# Side-chain changes at an antibody interface with DinI-like protein Z3305/ECs2939

The target is the DinI-like protein Z3305/ECs2939 from prophage CP-933V of Escherichia coli O157:H7. The site is largely helical, with adjoining strands and loops, and the binder is an antibody Fv.

Target sequence: MRVEICIAKEKITKMPNGAVDALKEELTRRISKRYDDVEVIVKATSNDGLSVTRTADKDSAKTFVQETLKDTWESADEWFVR

Starting Fv: VH: EVQLVQSGAEVKKPGSSVKVSCKASGYTFVPPDASWVRQAPGQGLEWMGEILDILSQAYYAQKFQGRVTITADESTSTAYMELSSLRSEDTAVYYCARIDHFARGRSFYWGQGTLVTVSS VL: NFMLTQPHSVSESPGKTVTISCTRSSGSIGSSPVQWYQQRPGSAPTTVIYRNNKRPSGVPDRFSGSIDSSSNSASLTISGLKTEDEADYYCQSYDKSLNEKVFGGGTKLTVL

Folding the sequences together gives this model.
């Protein structure tokens, strides 16, 4: 499974140093509980976006990834220390 | 040192719309993720919705679905809540709340509230 | 969907300990994190507990939170009660099936 998260440059520059890498690692850990061979990529882009590929059930996987991203973002004090 | 400043009180007629702003003053690492909560006179807190800014994803309470729109402007660090088809029961103080999820021990910010009065 | 039920009011003397309950009507209390908010009269709410038992920066350690699976409830405990703790207190959880935050009805704490 490949998860690509595009974050607008204006948003990503406001994140603390190391937070993007920590987010990638934590998402990989959480998504791997349900899916095999998980690769998470975070990109600075012009527009926000989320894509999920290399899986048979893309709609269910994308829904799960969106919910997981929300939960991960809202629990950042559990996986990221400034 | 982060402060949330909301737009001023408004008096509206039934059937109209209101748009409340919530701006972070000063520099912050907090994206304009915002949760919106209202409180009618003498009543408890009622969640209206929120925006997860990192994906431009808004979530709305079913009660307000179709009447509420929550947006964010990254360049001004401002979140907005717009409520349409106003009724007298929409008279309330509207609060925004924002969180620095990356702060040790978390930092929680609440706006001062915006009174919206809906009357004929 | 579920409701969070709080006592309408509680009272206790300064220096004592008070516990405010928050009972979930359906599904497990442990399935979503519980927050607690304090609201003094005429003021905006403030967050005193997040994710069941954690305190934000600046909240005194006499505020604590817990959950109990057997009673399907959350609790806010305030020890060493002070007159400044007199306020309304709201619990809040999250309904994953609706993507909605759910507030309890609020508890008025009176410090005698």
């Amino acid at each position: 499974m490949r998860v690509e998260i595009c974050i607008a440059k204006e948003k990503i520059t406001k994140m603390p140093n190391g937070a993007v890498d920590a987010l990638k690692e934590e998402l990989t850990r959480r998504i791997s509980k349900r899916y095999d061979d998980v690769e998470v990529i975070v990109k600075a882009t012009s527009n926000d976006g989320l894509s999920v590929t290399r899986t048979a059930d893309k709609d269910s996987a994308k829904t799960f990834v969106q919910e997981t991203l929300k939960d991960t973002w809202e629990s950042a004090d559990e996986w990221f220390v400034r | 040192e982060v402060q949330l400043v909301q737009s001023g009180a408004e008096v509206k007629k039934p059937g109209s719309s209101v748009k409340v702003s919530c701006k972070a003053s000063g520099y912050t690492f907090v994206p304009p993720d915002a949760s919106w909560v209202r409180q009618a006179p003498g009543q408890g807190l009622e969640w209206m919705g929120e925006i997860l800014d990192i994906l431009s994803q808004a979530y709305y309470a079913q009660k307000f679905q179709g009447r509420v729109t929550i947006t964010a402007d990254e360049s001004t660090s401002t979140a907005y809540m717009e409520l349409s088809s106003l009724r007298s029961e929409d008279t309330a103080v509207y609060y925004c709340a924002r969180i620095d999820h990356f702060a040790r021990g978390r930092s929680f910010y609440w706006g001062q509230g915006t009174l919206v009065t809906v009357s004929s | 969907n579920f409701m969070l039920t709080q006592p309408h009011s509680v009272s206790e003397s300064p220096g004592k300990t008070v516990t405010i309950s928050c009972t979930r009507s359906s599904g497990s209390i442990g399935s979503s994190p519980v927050q607690w908010y304090q609201q003094r009269p005429g003021s905006a709410p403030t967050t005193v507990i997040y994710r069941n038992n954690k305190r934000p920066s600046g909240v005194p350690d006499r505020f604590s939170g817990s959950i109990d699976s057997s009673s399907n409830s959350a609790s806010l405990t305030i020890s060493g009660l002070k007159t400044e703790d007199e306020a309304d207190y709201y619990c809040q959880s999250y309904d994953k099936s609706l993507n909605e935050k759910v507030f309890g009805g609020g508890t008025k704490l009176t410090v005698l």

None of these binders has been made or assayed; all structures and outcomes are computed. Numbering is sequential along each chain, and residues without a heavy-chain or light-chain label belong to the target. Each round modifies the incumbent, the best design so far.

## Around Trp73, Lys70 and Lys11

Round 1 makes heavy-chain D33I and F102V. The aspartate hydrogen-bonds to Trp73, and the CDR-H3 phenylalanine lies against Pro16, Ala19, Trp73, Ala76, Trp79 and Phe80. On this prediction, the pair would make binding weaker, and it is dropped. Isoleucine touches Trp73 and Glu74 without the hydrogen bond, while valine reaches only Pro16 and Phe80. Either the missing bond or the reduced hydrophobic coverage could be responsible.

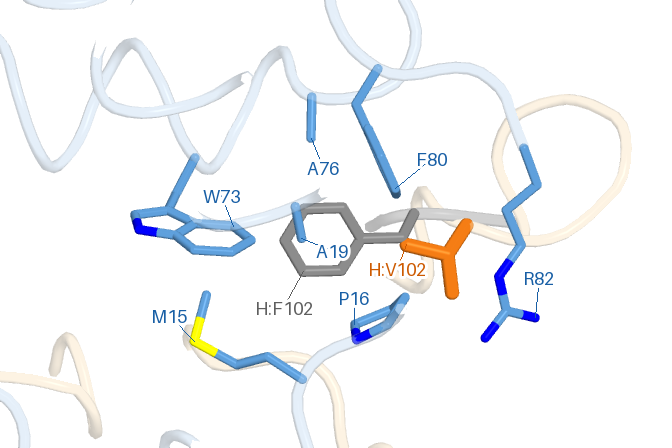
Heavy-chain F102V, with the old side chain gray, the new one orange, and target residues including Pro16, Trp73 and Phe80 blue. Dashes in these pictures mark polar contacts in a single prediction; the discussion ignores those that don't recur across predictions.

Round 2 pairs heavy-chain L52N in CDR-H2 with light-chain Y94K in CDR-L3. The leucine rests on Lys70 and Trp73, and the tyrosine grazes Lys70. All told, the variant is predicted to bind about as well, so the incumbent stays. Asparagine gives up most of the packing, and lysine forms a salt bridge with Asp71 while approaching the like charge of Lys70. Gains and losses may cancel.

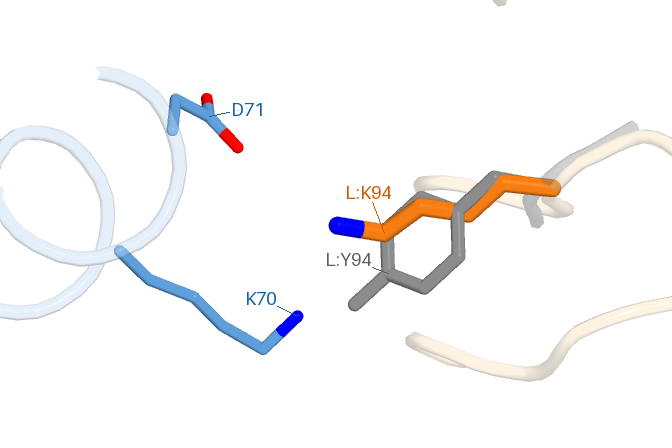
Light-chain Y94K beside target Lys70 and Asp71.

Round 3 introduces heavy-chain Y59D and H101M. The CDR-H2 tyrosine contacts Lys70, and the CDR-H3 histidine contacts Trp73 and Glu74. One would expect this variant probably to bind more weakly than the incumbent, and it is not kept. Aspartate gains a salt bridge to Lys70, and methionine keeps the histidine's partners. The new ion pair may not repay the lost aromatic packing, though neither change is tested alone.

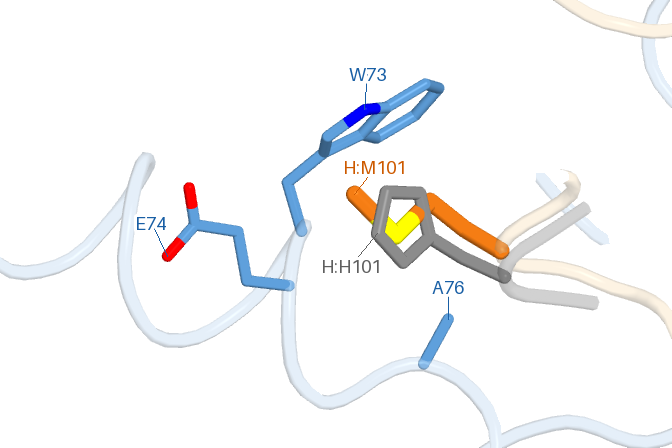
Heavy-chain H101M with target Trp73, Glu74 and Ala76.

Round 4 combines heavy-chain V30T with light-chain Y94D. The CDR-H1 valine has no consistent target contact, and the tyrosine only brushes Lys70. As modelled, the changes would make little difference to binding, and the incumbent stands. Threonine meets Trp73, while aspartate sits near the negative Glu74 without finding a positive partner. Repulsion may offset the added packing.

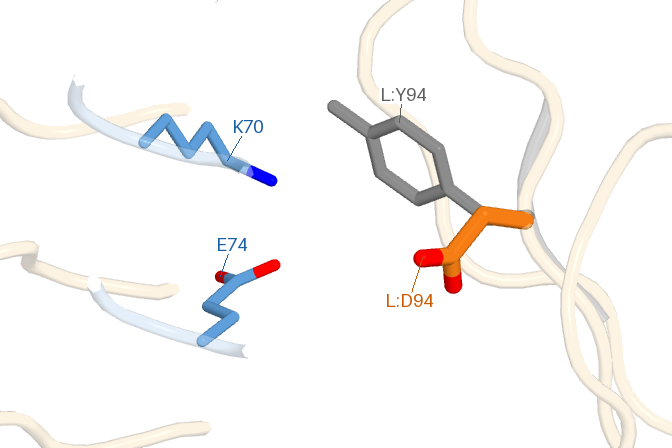
Light-chain Y94D with target Lys70 and Glu74.

Round 5 makes heavy-chain S56K and D100R. The CDR-H2 serine hydrogen-bonds to Lys11 and Asp48, and the CDR-H3 aspartate forms a salt bridge with Arg82. Overall, the variant is computed to bind more weakly and is discarded. Lysine pairs with Asp48 but lies close to Lys11, and arginine finds no steady partner. A small neutral hydroxyl plausibly suits a spot between opposite charges, and losing the Arg82 bridge may also matter.

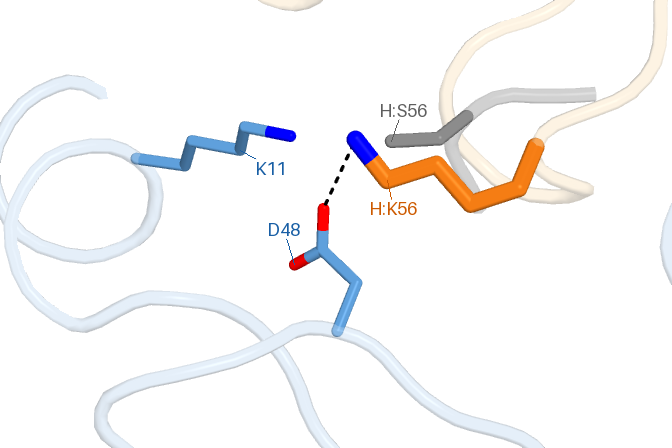
Heavy-chain S56K with target Lys11 and Asp48.

## The surface around Met15 and Pro16

Round 6 tests heavy-chain P31L alone, replacing a CDR-H1 proline that touches Trp73. One would expect this variant to bind more tightly, and it becomes the incumbent. Leucine keeps the Trp73 contact and extends to Lys11 and Met15. The likely benefit is a longer hydrophobic side chain spanning neighboring parts of the site, although removing proline's backbone constraint may contribute.

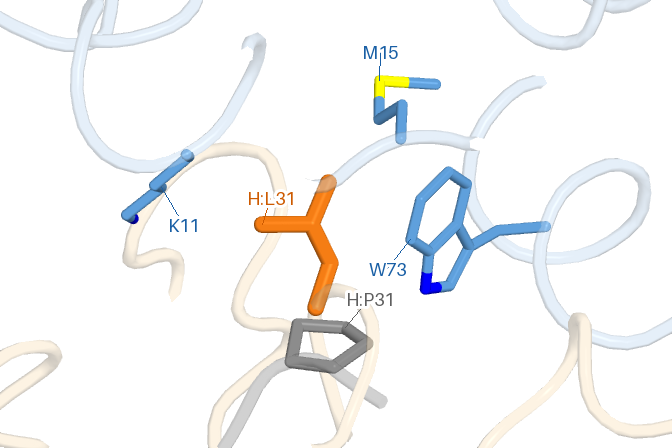
Heavy-chain P31L with target Lys11, Met15 and Trp73.

Round 7 pairs heavy-chain D53N and F102L. The CDR-H2 aspartate holds Lys11 through packing, a salt bridge and a backbone hydrogen bond; the phenylalanine covers the patch around Pro16, Trp73 and Phe80. On this prediction, binding would be much the same, and neither change is adopted. Asparagine keeps the backbone bond and adds another hydrogen bond to Lys11. Leucine contacts Met15, Pro16 and Trp73, and its backbone bonds to Arg82. Both appear to be workable substitutes.

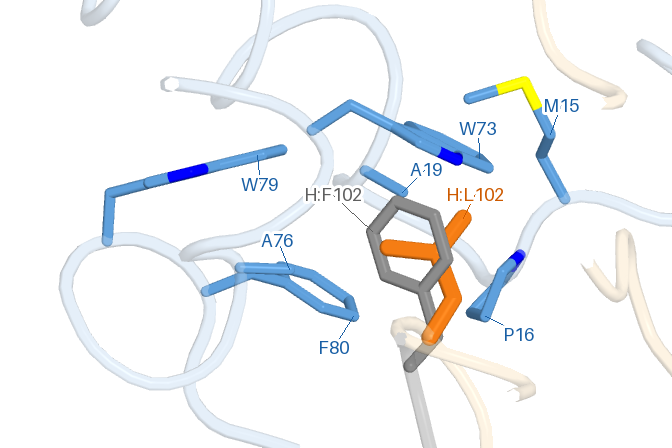
Heavy-chain F102L among target Met15, Pro16, Trp73, Trp79 and Phe80.

Round 8 combines heavy-chain F102G with light-chain Y94Q. The phenylalanine occupies the same patch, and the tyrosine now rests against Lys70. All told, the modelled variant binds more weakly and is set aside. Glutamine hydrogen-bonds to Lys70, but glycine makes only glancing contact with Asp77 and Arg82, and heavy-chain Leu31 loses Met15 and Trp73. Uncovering the hydrophobic patch is the likelier cause.

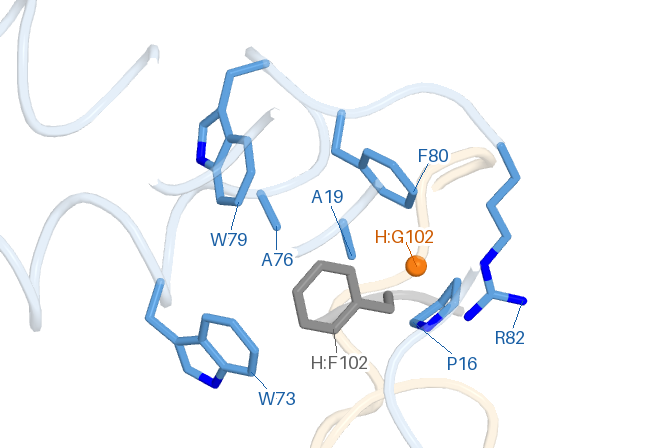
Heavy-chain F102G with target Pro16, Trp73, Phe80 and Arg82.

Round 9 makes heavy-chain H101R and F102L. The histidine lies on Trp73 and Glu74, next to the phenylalanine on its hydrophobic patch. One would expect slightly tighter binding than the incumbent's, and both changes are carried forward. Arginine preserves the packing and adds a salt bridge to Glu74 and a hydrogen bond to its backbone. Leucine again meets Met15, Pro16 and Trp73. Since F102L belongs to a neutral pair in round 7, arginine may supply the gain, but the comparison does not isolate it.

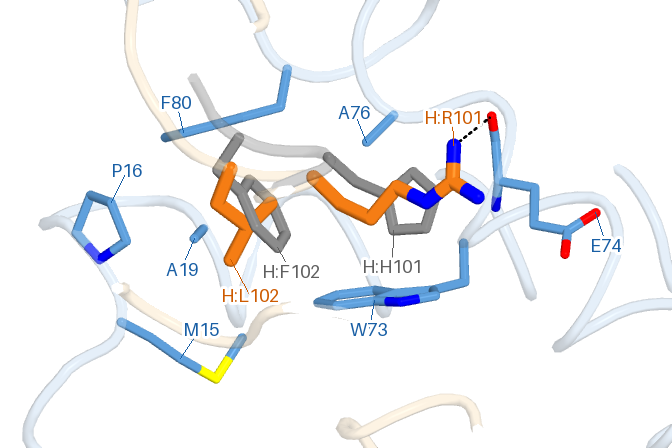
Heavy-chain H101R and F102L with target Met15, Pro16, Trp73 and Glu74.

## The strands and the neighboring helix

Round 10 introduces heavy-chain I54Q and light-chain R51H. The CDR-H2 isoleucine sits against Ile7 and Trp73; the CDR-L2 arginine touches Ser75 and forms a salt bridge with Glu78. On this prediction, the changes would make binding far weaker, and they are rejected. The Fv shifts on the target. Glutamine contacts Leu69 and hydrogen-bonds to the backbone of Cys6 and Gly49, while histidine scarcely reaches Glu78. Losing a hydrophobic contact and an ion pair together may unseat the original arrangement.

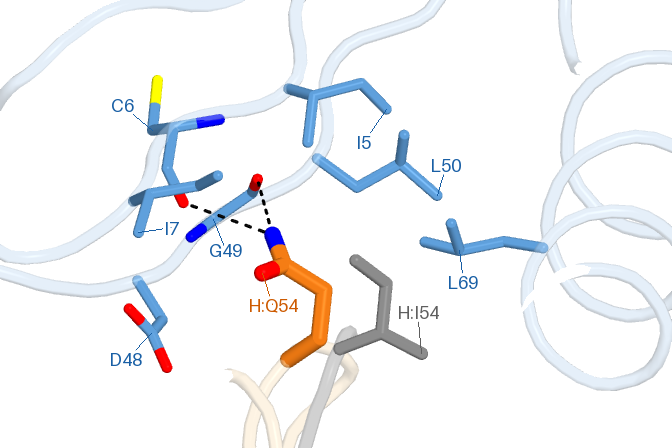
Heavy-chain I54Q, with the old binder overlaid on the new pose, near target Cys6, Ile7, Gly49 and Leu69.

Round 11 makes heavy-chain L55F and R101K. The CDR-H2 leucine touches Asp48 and Leu69, and the arginine rests on Trp73 while bonding to Glu74. On balance, the variant is predicted to bind no differently, leaving the incumbent in place. Phenylalanine contacts Leu69 and Trp73. Lysine retains the packing and the salt bridge but not the hydrogen bond to the Glu74 backbone, suggesting that either long cation can serve.

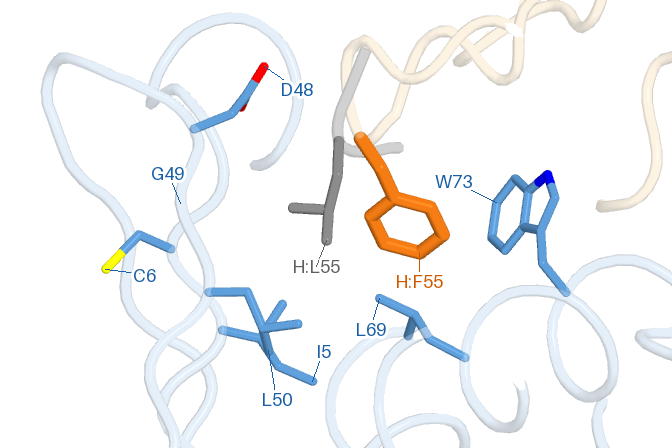
Heavy-chain L55F with target Asp48, Leu69 and Trp73.

Round 12 pairs heavy-chain L31S and R101Y. The leucine spans Lys11, Met15 and Trp73, and the arginine engages Trp73 and Glu74. One would expect this variant to bind more weakly than the incumbent, which is retained. Serine reaches only Lys11, and tyrosine keeps the arginine's packing without its polar bonds. Both losses are plausible causes, since they remove contacts acquired in rounds 6 and 9.

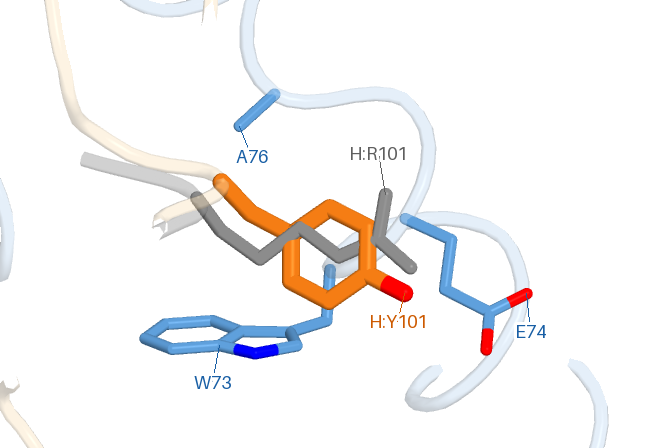
Heavy-chain R101Y with target Trp73, Glu74 and Ala76.

## The charged edge facing the light chain

Round 13 tests light-chain R51Y alone, at the arginine that contacts Ser75 and pairs with Glu78. As computed, the change would leave binding about the same, and it is not taken up. Tyrosine lies against Glu78 and hydrogen-bonds to it. A positive charge therefore seems dispensable here, which points tentatively to heavy-chain I54Q as the larger problem in round 10.

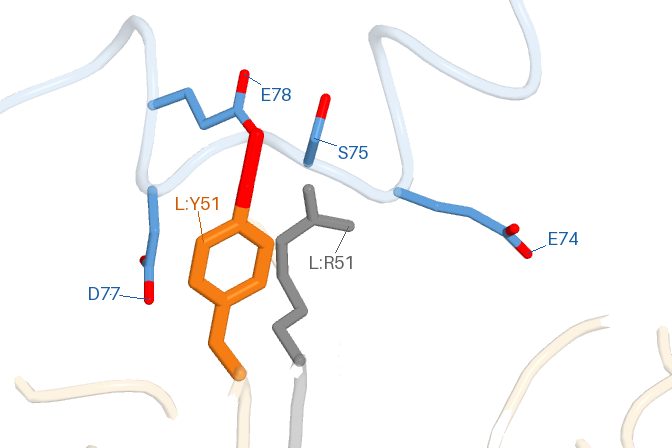
Light-chain R51Y with target Ser75, Asp77 and Glu78.

Round 14 makes light-chain K54N, replacing a CDR-L2 lysine that forms a salt bridge with Asp77. All told, predicted binding is essentially unchanged, and the incumbent stays. Asparagine hardly contacts Asp77, while the CDR-H3 backbone gains hydrogen bonds to Arg82. Those bonds may compensate, or the bridge may contribute little, as is common for ion pairs exposed to water.

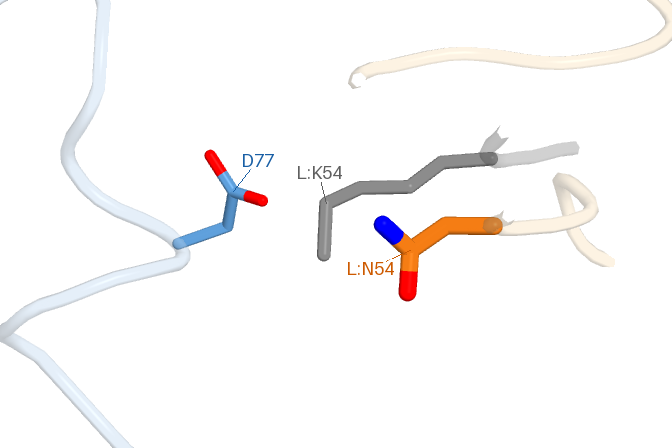
Light-chain K54N beside target Asp77.

Round 15 combines heavy-chain V30T with light-chain Y94E. In this incumbent, the valine touches Lys14 and the tyrosine touches Lys70. One would expect the variant to bind more tightly, and it becomes the new incumbent. Threonine contacts Pro16. Glutamate, despite nearby Asp71 and Glu74, forms a salt bridge with Lys70, as heavy-chain Glu50 loses its own. Glutamate's longer reach may explain the contrast with aspartate in round 4, but the surrounding design also differs, so the credit cannot be assigned.

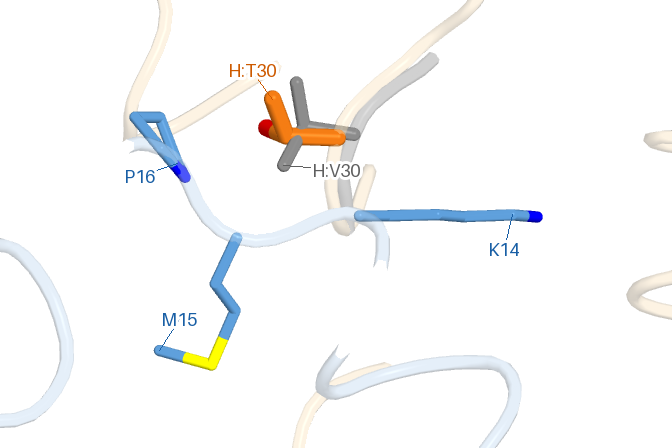
Heavy-chain V30T with target Lys14, Met15 and Pro16.

## The CDR-H2 and CDR-H3 contacts

Round 16 makes heavy-chain L102F and R106Q in CDR-H3. The leucine contacts Met15, Pro16, Trp73 and Phe80; the arginine touches Asp77 and hydrogen-bonds to the backbone of Ala76 and Phe80. On this prediction, the pair would weaken binding, and it is dropped. Phenylalanine adds Ala19, Ala76 and Trp79, and glutamine bonds instead to Asp77 and the Glu74 backbone. However, heavy-chain Leu31 and heavy-chain Leu52 both lose Trp73. The ring's wider coverage may come at its neighbors' expense in this design.

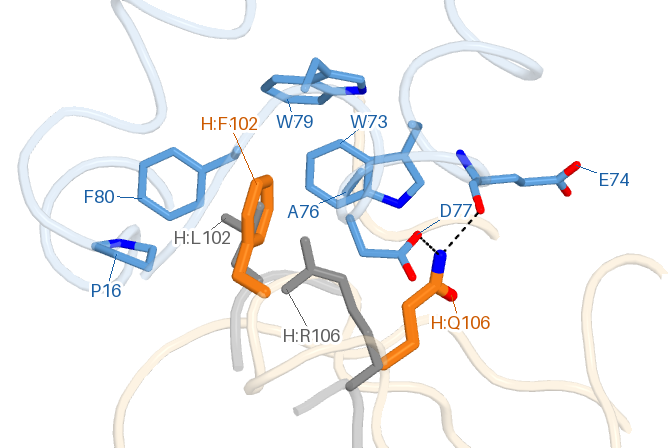
Heavy-chain L102F and R106Q with target Pro16, Trp73, Asp77 and Phe80.

Round 17 introduces heavy-chain E50R and L102V. The CDR-H2 glutamate lies near the like charge of Glu74, and the leucine covers its patch while bonding through its backbone to Arg82. Overall, the variant is predicted to bind far more weakly and is discarded. Arginine pairs with Glu74 but approaches Lys70, and valine loses Met15 and the Arg82 bond. Repulsion and a shorter side chain may both contribute, although the contacts do not fully explain so large a loss.

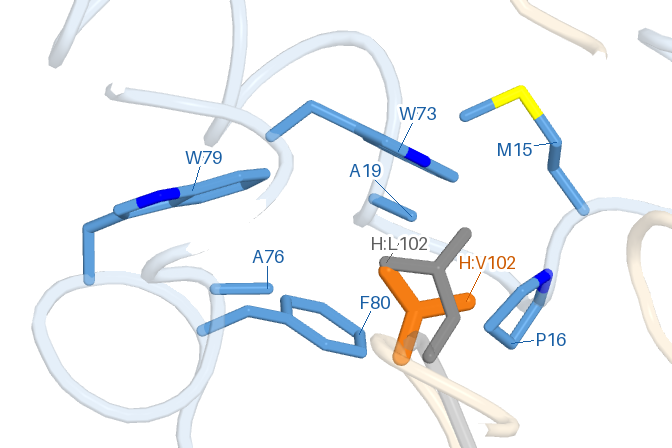
Heavy-chain L102V with target Met15, Pro16, Trp73 and Phe80.

Round 18 pairs heavy-chain D53N and R106Q. The aspartate now holds Lys11 only through a backbone hydrogen bond, and the arginine engages Ala76, Asp77 and Phe80. One would expect the variant to bind about as tightly as the incumbent, which stays. Asparagine adds a hydrogen bond to Lys11, and glutamine bonds to Asp77 and the Glu74 backbone. These polar exchanges appear tolerable, suggesting that R106Q alone does not account for round 16.

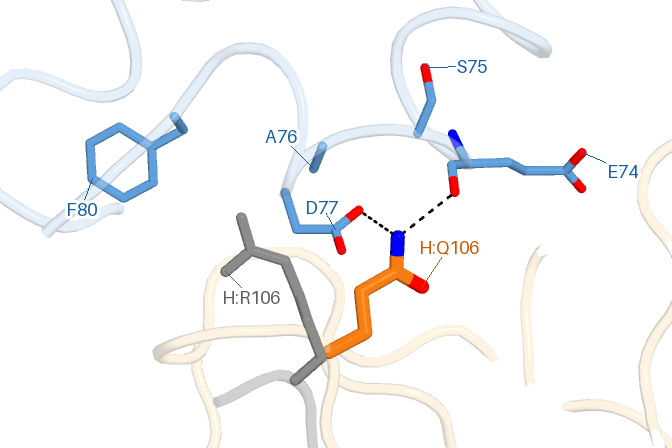
Heavy-chain R106Q with target Glu74, Ala76, Asp77 and Phe80.

## The whole interface

The best design comes from round 15 and carries heavy-chain V30T, P31L, H101R and F102L with light-chain Y94E. It is predicted to bind far more strongly than the starting Fv, and its interface is modelled with confidence.

Final Fv: VH: EVQLVQSGAEVKKPGSSVKVSCKASGYTFTLPDASWVRQAPGQGLEWMGEILDILSQAYYAQKFQGRVTITADESTSTAYMELSSLRSEDTAVYYCARIDRLARGRSFYWGQGTLVTVSS VL: NFMLTQPHSVSESPGKTVTISCTRSSGSIGSSPVQWYQQRPGSAPTTVIYRNNKRPSGVPDRFSGSIDSSSNSASLTISGLKTEDEADYYCQSEDKSLNEKVFGGGTKLTVL

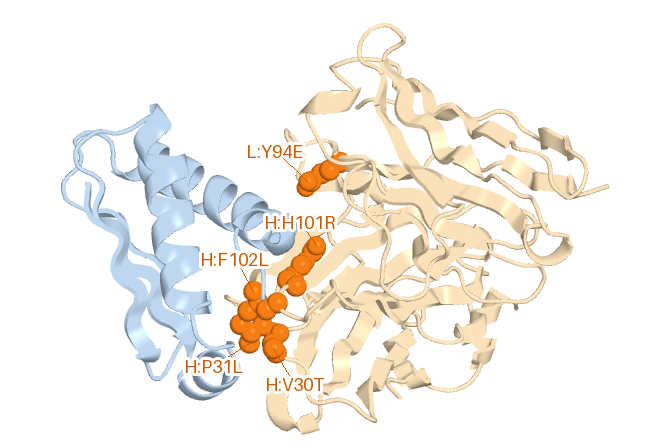
The final complex, with the target pale blue, the binder pale orange, and side chains that differ from the start as orange spheres.

The predictions favor a binder that surrounds Trp73 and the adjoining Ile7, Met15 and Pro16 with hydrophobic side chains. Leucine at heavy-chain 31 has the most direct support, and isoleucine at heavy-chain 54 appears worth keeping. Heavy-chain 102 suits leucine or, depending on its neighbors, phenylalanine.

Around that center, the predictions favor long charged side chains that reach their partners: arginine or lysine at heavy-chain 101 against Trp73 and Glu74, and glutamate at light-chain 94 toward Lys70, accompanied by threonine at heavy-chain 30. Light-chain 51, light-chain 54, heavy-chain 53 and heavy-chain 106 each appear to tolerate at least one uncharged replacement.

The predictions disfavor designs with valine or glycine at heavy-chain 102, polar residues at heavy-chain 31 or 54, or new positive charges at heavy-chain 50, 56 or 100, which face the target's own basic residues. These cautions all rest on paired changes, so each is an inference about the individual position.